Side-chain substitutions in a minibinder against an ACT domain-containing protein

The binder covers a surface of β-strands and adjoining loops on an ACT domain-containing protein from Coriobacteriia. This surface mixes threonines and nonpolar side chains with several acidic residues. Nothing here has been tested at the bench: the structures, and all effects on binding, are model predictions.

Target sequence: MESAMIDQLTVCLPNEPGKLAQMSRAMGANNIQIHALMVADTTDFGIIRIVCDRPQDALSLLLGLGYDATLTQVVGIEVSDVPGGLGVLLDHLASADLNVEYAYTCPMGGRTVDIVKVTGEPLAIKLRESGLMMVSAEELCTPRQIV

Starting binder, 94 residues: GDEEVIEEFEKLVEAAEKGELTIEELFELFRAAVRFAKENKAVDPDLVAALRYLKRKIKEAEAEGDEEKLKKFRKAFVKVLRELLDKIKKKLKQ

The two are predicted to dock like this:
């Protein structure tokens, strides 16, 4: 199950103009490719969730620049790119007795991958028995080809 | 056991919500809650990251003497600490 988990970068930023752009430019200047990003806004600050090609390097970079960042384990699930596809995924997870805390789309050049934060005990067993098409961390670390 | 530790955390978080804990006591409660969560494989990294960020903002507000920011970020810190405890309790029920 270790290979089925993806390292998501979780960063806390102030709700101030330009802060997300500043962080994104720092990552780009260090050749880190962002595949997916979600902003979860609170009243007092923002939580930025990022799936990228080099999460360990990104974490080291951001910590070195003074950001409050960590890695969160999530799963990547390949889904059909059709209306209602997310609903099918969520129904499947519920039937496996897995709770979804959040989800967002990670486009993969012709494939659709949903990033999902799931909980449930025993997690590894429930994920394995779910039969879902999980995307490995290695697949996300492959640079996207421009077509 | 774990039920008695959870009851103690609940009392302390309730005191924090009532404004009865000092900043230092809040930070000690956070550290203890994270340690307990680690021991029980119940750490939510998103919430821990938020608490670390808010701790930094509280320290900055203290250094600046900005009482409005201090009150704002203290309130946010306690709210996230409540969420952390609730996640630990939920994990241990499973």
């Amino acid at each position: 199950m270790e290979s089925a988990m993806i390292d998501q970068l979780t960063v806390c930023l102030p709700n101030e103009p330009g802060k997300l752009a500043q962080m994104s430019r720092a990552m780009g200047a260090n050749n880190i490719q962002i595949h997916a990003l979600m902003v979860a806004d609170t009243t007092d600050f923002g939580i930025i969730r990022i799936v990228c090609d080099r999460p360990q390097d990104a974490l080291s970079l951001l910590l070195g620049l003074g950001y409050d960042a960590t890695l969160t384990q999530v799963v990547g699930i390949e889904v059909s790119d059709v209306p209602g596809g997310l609903g099918v995924l969520l129904d499947h997870l519920a039937s496996a007795d897995l709770n979804v805390e959040y989800a967002y789309t990670c486009p993969m050049g012709g494939r659709t991958v949903d990033i999902v934060k799931v909980t449930g005990e025993p997690l590894a067993i429930k994920l394995r028995e779910s039969g879902l098409m999980m995307v490995s961390a290695e697949e996300l670390c492959t640079p996207r080809q421009i077509v | 056991g774990d039920e008695e530790v959870i009851e103690e955390f609940e009392k302390l978080v309730e005191a924090a919500e009532k404004g009865e804990l000092t900043i230092e006591e809040l930070f000690e409660l956070f550290r203890a809650a994270v340690r307990f969560a680690k021991e029980n494989k119940a750490v939510d990294p998103d919430l821990v990251a938020a608490l670390r960020y808010l701790k930094r903002k509280i320290k900055e507000a203290e250094a600046e003497g900005d009482e409005e920011k201090l009150k704002k970020f203290r309130k946010a810190f306690v709210k996230v600490l409540r969420e952390l405890l609730d996640k630990i309790k939920k994990k241990l029920k499973q």

The helical binder meets the target mainly through its third and fourth helices. Each step makes substitutions in the reference, the best design so far, and is compared with it.

Step 1, Asp46→Gln + Tyr53→Trp, is far inferior by the score to the starting design. In that design, binder Asp46 hydrogen-bonds to target Thr10, Thr72 and Tyr102 and forms a salt bridge with target Arg49. Binder Tyr53 lies against target Cys12, Leu13, Pro14, Phe45 and Asp68. The variant cannot be placed reliably, so the lost charge and the larger ring, both on helix 3, remain possible causes.

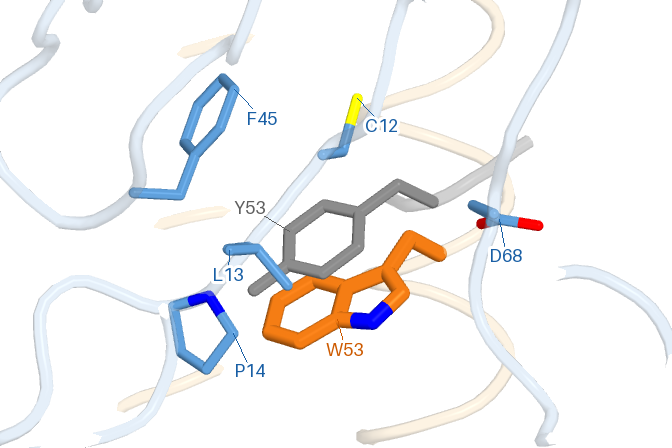
Tyr53→Trp beside target Cys12, Leu13, Pro14, Phe45 and Asp68, with the old side chain gray, the new one orange and target residues blue. In every panel, a dashed line is a polar contact in that particular model; the text follows the consensus of the predictions, so the two can differ.

Step 2, Ala49→Thr + Lys72→Arg, is superior by the score and becomes the reference. Binder Ala49 reaches only target Thr70, whereas the larger threonine also meets Asp68 and Ala69. On helix 4, binder Arg72 only grazes target Asp44, against which the lysine rested. The broader packing at position 49 is the likelier source of the gain, although neither substitution is tested alone.

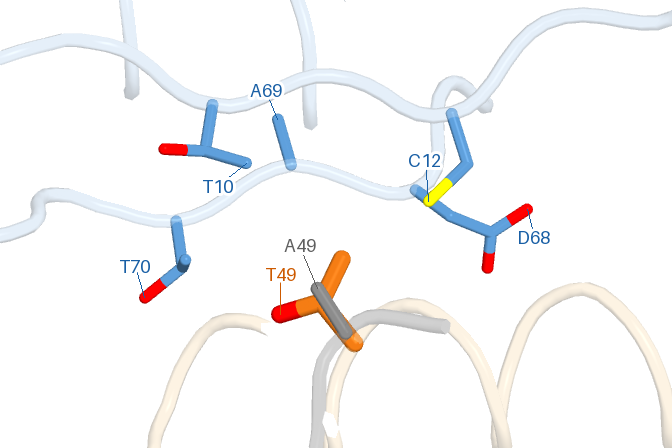
Ala49→Thr near target Asp68, Ala69 and Thr70.

In step 3, Tyr53→His + Arg56→Glu proves far inferior by the score, and no dependable binding mode emerges. Histidine offers a smaller, more polar ring to the largely nonpolar patch around target Pro14 and Phase-adjacent Cys12. Glutamate replaces a salt bridge to target Asp68 with a like charge. Either could disrupt the interface.

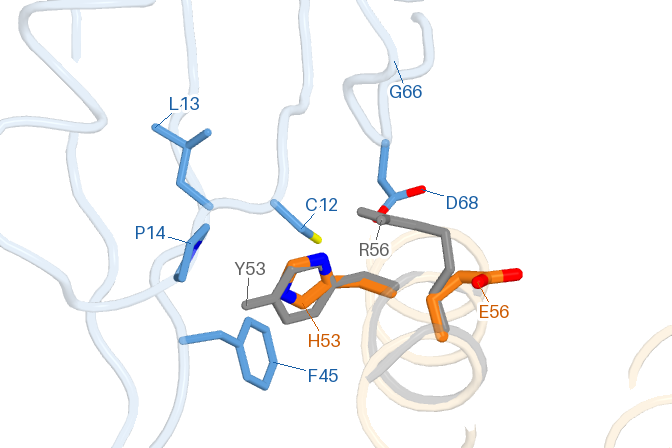
Tyr53→His + Arg56→Glu near target Cys12, Pro14, Phe45 and Asp68.

Step 4 introduces Pro45→Ser + Ala50→Gln, which is superior by the score and is carried forward. Binder Ser45 settles against target Thr70, which the proline only brushed. Binder Gln50 keeps the alanine's contact with target Phe45 and extends to Cys12 and Ile47, suggesting that its longer chain fills available space. The gain comes even though binder Asp46 loses its hydrogen bonds to target Thr10 and Tyr102.

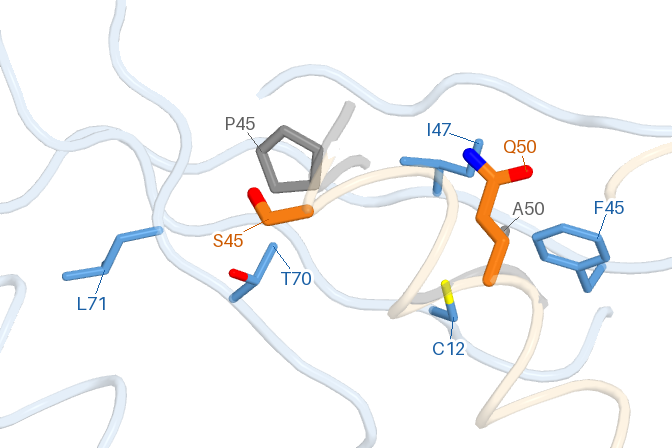
Pro45→Ser + Ala50→Gln among target Cys12, Phe45, Ile47, Thr70 and Leu71.

With Phe73→Trp + Lys87→Leu in step 5, the score is essentially unchanged and the reference stands. Both rings at binder position 73 rest on target Asp44. Leucine gives up the salt bridge from Lys87 to target Glu101. Binder Lys91 also loses its bridge to target Glu121, and binder Arg72 its packing on target Asp44. The contacts do not explain why these losses cost so little.

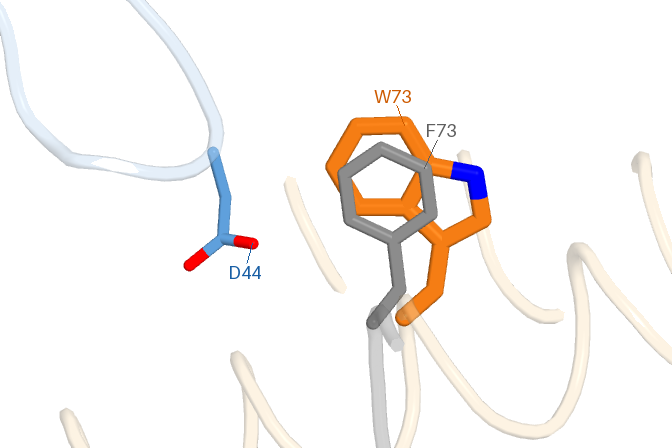
Phe73→Trp beside target Asp44.

Step 6, Tyr53→Phe + Arg56→Gln, is level with the reference by the score and is not retained. Phenylalanine touches the same target residues as tyrosine, which suggests that the ring matters more than the hydroxyl. Binder Gln56 has no lasting contact, so the salt bridge to target Asp68 appears dispensable in this setting.

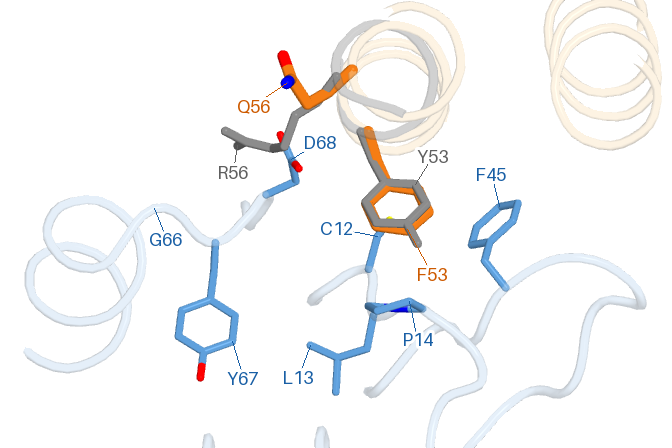
Tyr53→Phe + Arg56→Gln near target Cys12, Leu13, Pro14, Phe45 and Asp68.

The pair in step 7, Arg72→Leu + Gln94→Thr, is inferior by the score. In the current reference, binder Arg72 both lies against target Asp44 and forms a salt bridge with it. Leucine preserves the packing but cannot pair with the carboxylate. At the binder's C-terminus, threonine meets target Glu121 as glutamine does, leaving the lost charge as the more plausible cause.

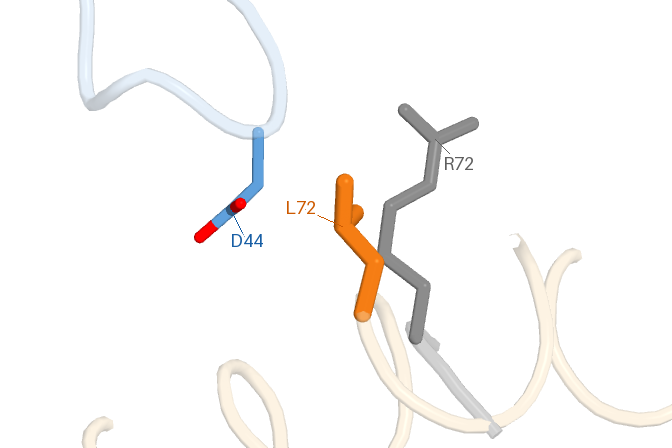
Arg72→Leu beside target Asp44.

Step 8 combines Asp46→Asn + Leu54→Phe and is far inferior by the score. Asparagine keeps the hydrogen bond to target Thr72 but gives up the packing there, along with the negative charge. Binder Phe54 adds target Asp44 to the leucine's contact with Phe45. On helix 4, Phe73 leaves target Asp44, and Lys87 and Lys91 lose their salt bridges. The missing charge or the bulkier side chain may shift how the binder sits.

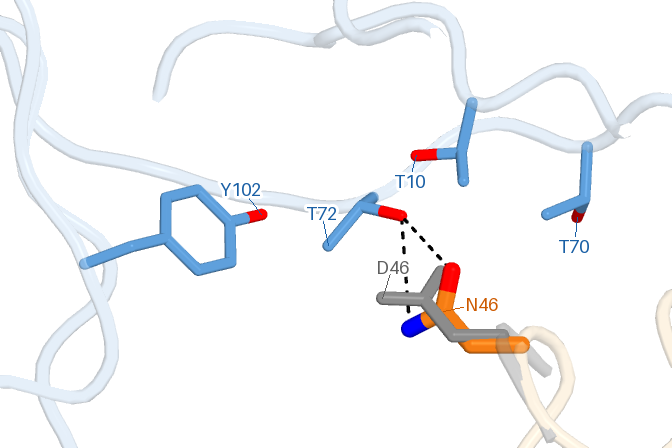
Asp46→Asn near target Thr10, Thr70, Thr72 and Tyr102.

Asp46→Leu + Arg52→Ile, step 9, is also far inferior by the score. Leucine rests on target Thr10 but cannot hydrogen-bond to Thr72. Binder position 52 makes only a glancing contact with target Asp68 before and after. Binder Arg72 loses its packing on target Asp44, and the Lys87 and Lys91 salt bridges disappear. A nonpolar side chain is probably a poor match for the hydroxyl groups around position 46.

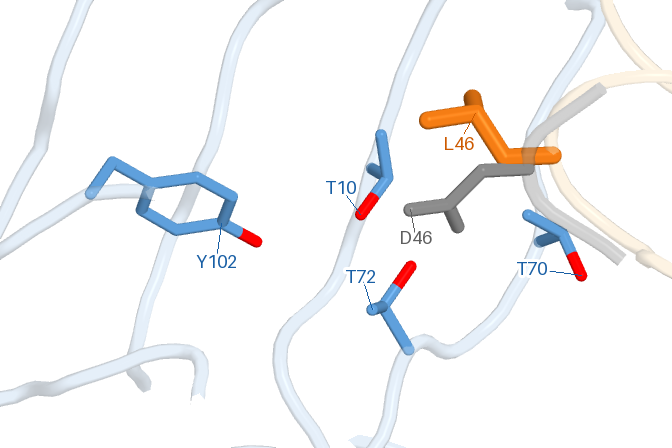
Asp46→Leu near target Thr10, Thr70, Thr72 and Tyr102.

In step 10, Arg72→Leu + Gln94→Ala comes out inferior by the score. Binder Leu72 loses the salt bridge and scarcely reaches target Asp44, while Ala94 lets go of target Glu121. Since Leu72 accompanies a decline both here and in step 7, where the terminal contact survives, the arginine seems the more important loss.

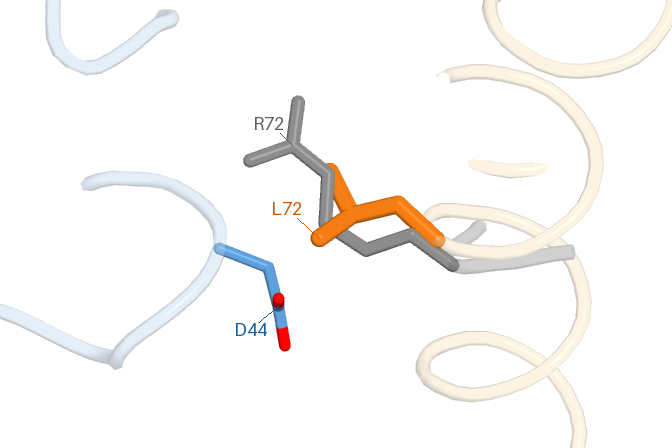
Arg72→Leu next to target Asp44.

Step 11, Arg56→Ile + Lys87→Val, yields a design far inferior by the score. The salt bridges to target Asp68 and Glu101 both vanish, with isoleucine just brushing Asp68 and valine holding no contact. Binder Lys91 again parts from target Glu121. Steps 5 and 6 tolerate these losses separately, so their sum may be too much. Alternatively, the two β-branched residues, which favor helices less, may unsettle the binder.

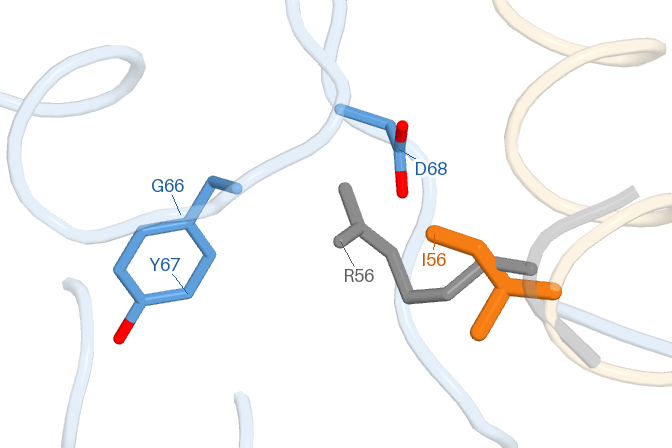
Arg56→Ile near target Gly66, Tyr67 and Asp68.

Step 12 makes Asp46→Lys + Ala76→His, and the result is far inferior by the score, with no trustworthy placement on the target. Lysine reverses the charge at a position that hydrogen-bonds to target Thr72 and initially paired with target Arg49. Histidine adds bulk on helix 4 where alanine lies against target Asp44. Repulsion and crowding are both possible explanations.

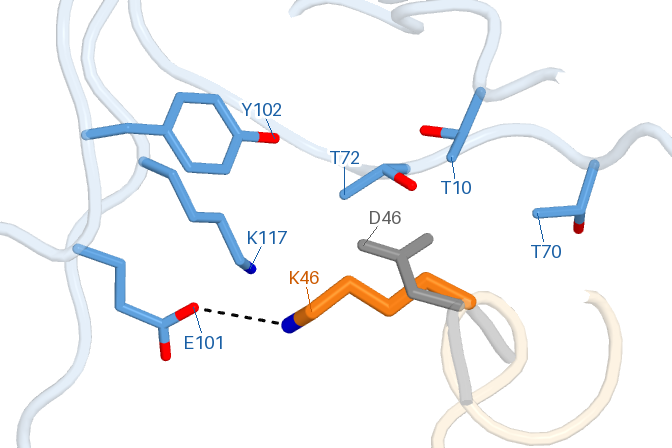
Asp46→Lys near target Thr10, Thr72, Glu101, Tyr102 and Lys117.

For step 13, Phe73→Leu + Gln94→Leu, the score shows no real change, and the reference is kept. Binder Leu73 no longer holds target Asp44, and Leu94 no longer holds target Glu121. Both original contacts therefore appear minor, which supports attributing steps 7 and 10 to position 72.

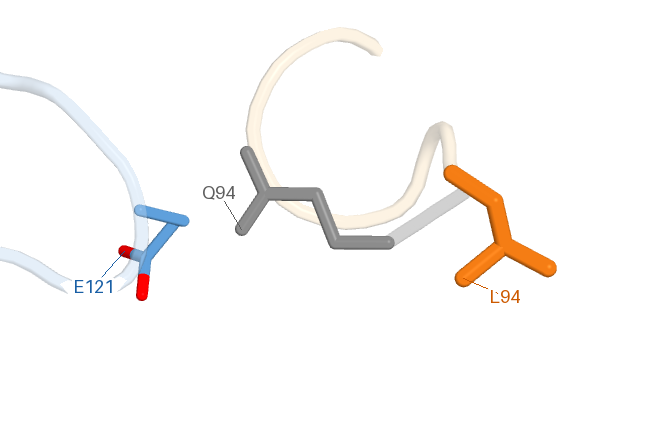
Gln94→Leu near target Glu121.

Step 14, Ser45→Gln + Tyr53→Trp, is inferior by the score. Tryptophan reaches the same target residues as tyrosine, gaining no partner for its extra size. Glutamine makes only marginal contact with target Thr70, and binder Thr49 loses that residue too. Looser packing along this strand may account for the decline, though either substitution could cause it.

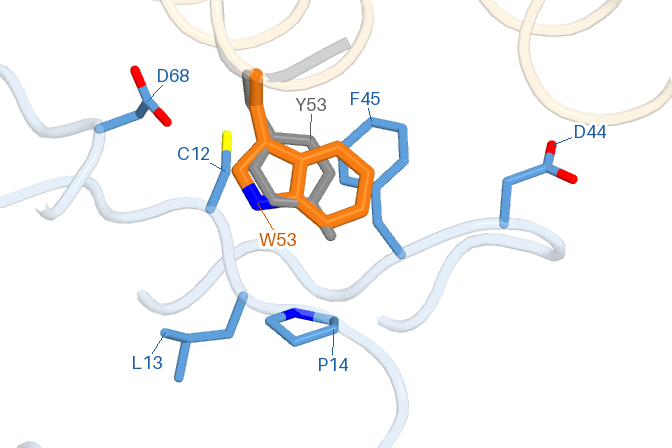
Tyr53→Trp near target Cys12, Leu13, Pro14, Phe45 and Asp68.

In step 15, Asp46→Glu + Arg82→Gln is superior by the score and becomes the reference. Whereas the aspartate holds only target Thr72, glutamate hydrogen-bonds to target Gln8, Thr10, Thr72 and Tyr102, packs against the last three, and forms a salt bridge with target Arg49. One extra methylene apparently carries the same charge far enough to engage the whole polar cluster. Binder position 82 has no persistent contact in either form, so the glutamate is the probable, though not isolated, cause.

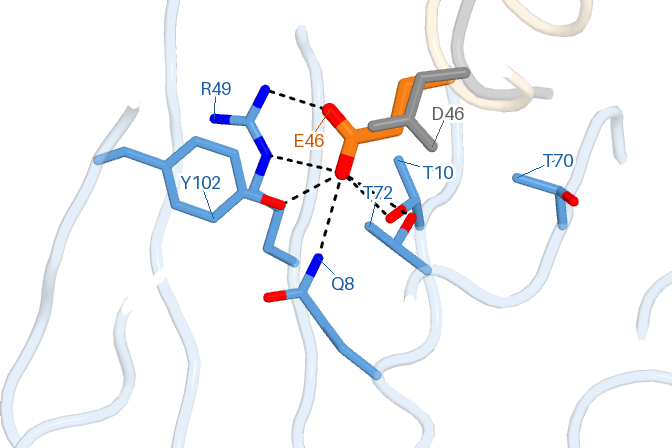
Asp46→Glu among target Gln8, Thr10, Arg49, Thr72 and Tyr102.

Step 16, Arg31→Lys + Lys79→Arg, leaves the score about where it was and is not adopted. These positions, on binder helices 2 and 4, keep their positive charge and form no stable contact with the target before or after.

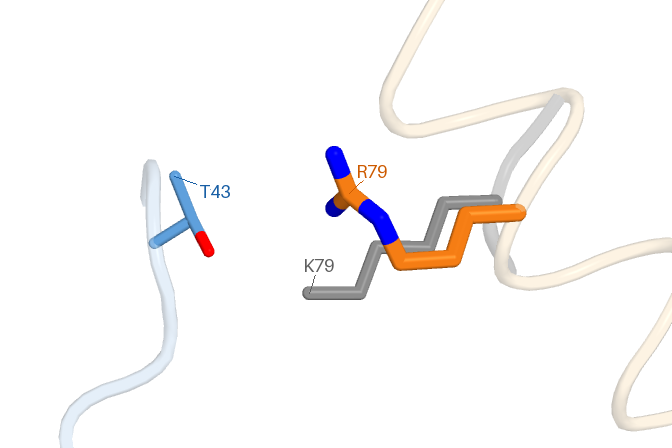
Lys79→Arg near target Thr43.

Gly1→Ser + Lys18→Arg in step 17 is comparable by the score, so the reference remains. The binder's N-terminus and this helix 1 position do not engage the target in either design, consistent with the neutral result.

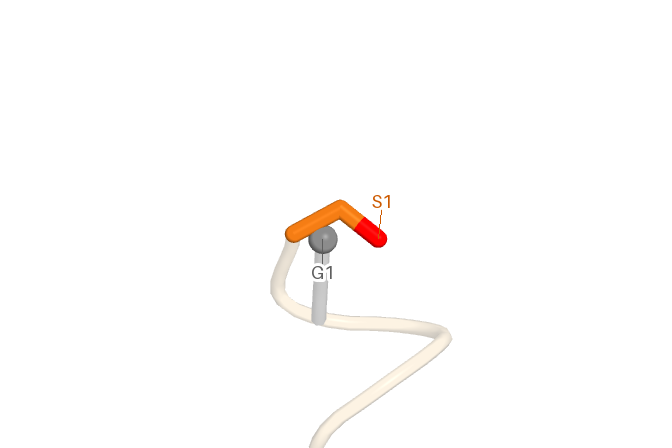
Gly1→Ser, with no target residue close enough to be drawn.

Step 18, Arg52→Lys + Tyr53→Lys, is far inferior by the score, and its position on the target is uncertain. The first substitution conserves charge at a site that only skims target Asp68. The second puts a flexible, charged chain where an aromatic ring covers target Cys12, Leu13, Pro14 and Phe45, and is the likelier cause.

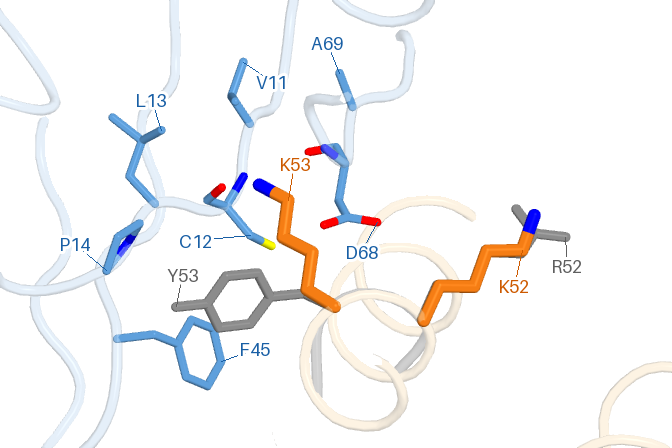
Arg52→Lys + Tyr53→Lys, laid onto the earlier design's pose, near target Cys12, Leu13, Pro14, Phe45 and Asp68.

The best design overall is that of step 15, which carries Pro45→Ser + Asp46→Glu + Ala49→Thr + Ala50→Gln + Lys72→Arg + Arg82→Gln. It is far superior by the score to the starting design, and its interface is predicted with confidence.

Final binder: GDEEVIEEFEKLVEAAEKGELTIEELFELFRAAVRFAKENKAVDSELVTQLRYLKRKIKEAEAEGDEEKLKRFRKAFVKVLQELLDKIKKKLKQ

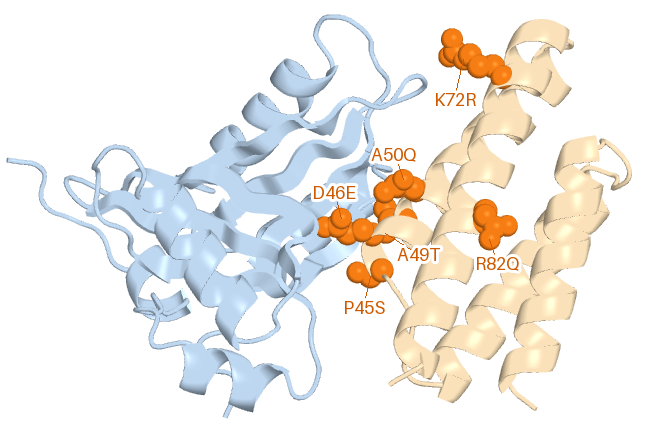
The final complex, with the target pale blue, the binder pale orange and side chains that differ from the start as orange spheres.

The predictions favor an interface centered on binder helix 3. Position 46 suits an acid, preferably glutamate, reaching target Arg49 and the polar groups of Gln8, Thr10, Thr72 and Tyr102. Position 53 suits tyrosine or phenylalanine over the patch around target Pro14 and Phe45. Around them, the favored residues are a small Ser45 that meets target Thr70 and hydrogen-bonds to the Leu71 backbone, Thr49 along target residues 68 to 70, and Gln50 against target Cys12, Phe45 and Ile47.

The predictions also favor positive charges facing the target's acids: binder Arg72 at Asp44, Arg56 at Asp68, Lys87 at Glu101 and Lys91 at Glu121. Arg72 has the clearest support, while binder positions 73 and 94 appear permissive. With the caveat that every substitution comes in a pair, the changes to avoid are a neutral or positive residue at 46, histidine, lysine or tryptophan at 53, leucine at 72, and removal of the charges at 56 and 87 together.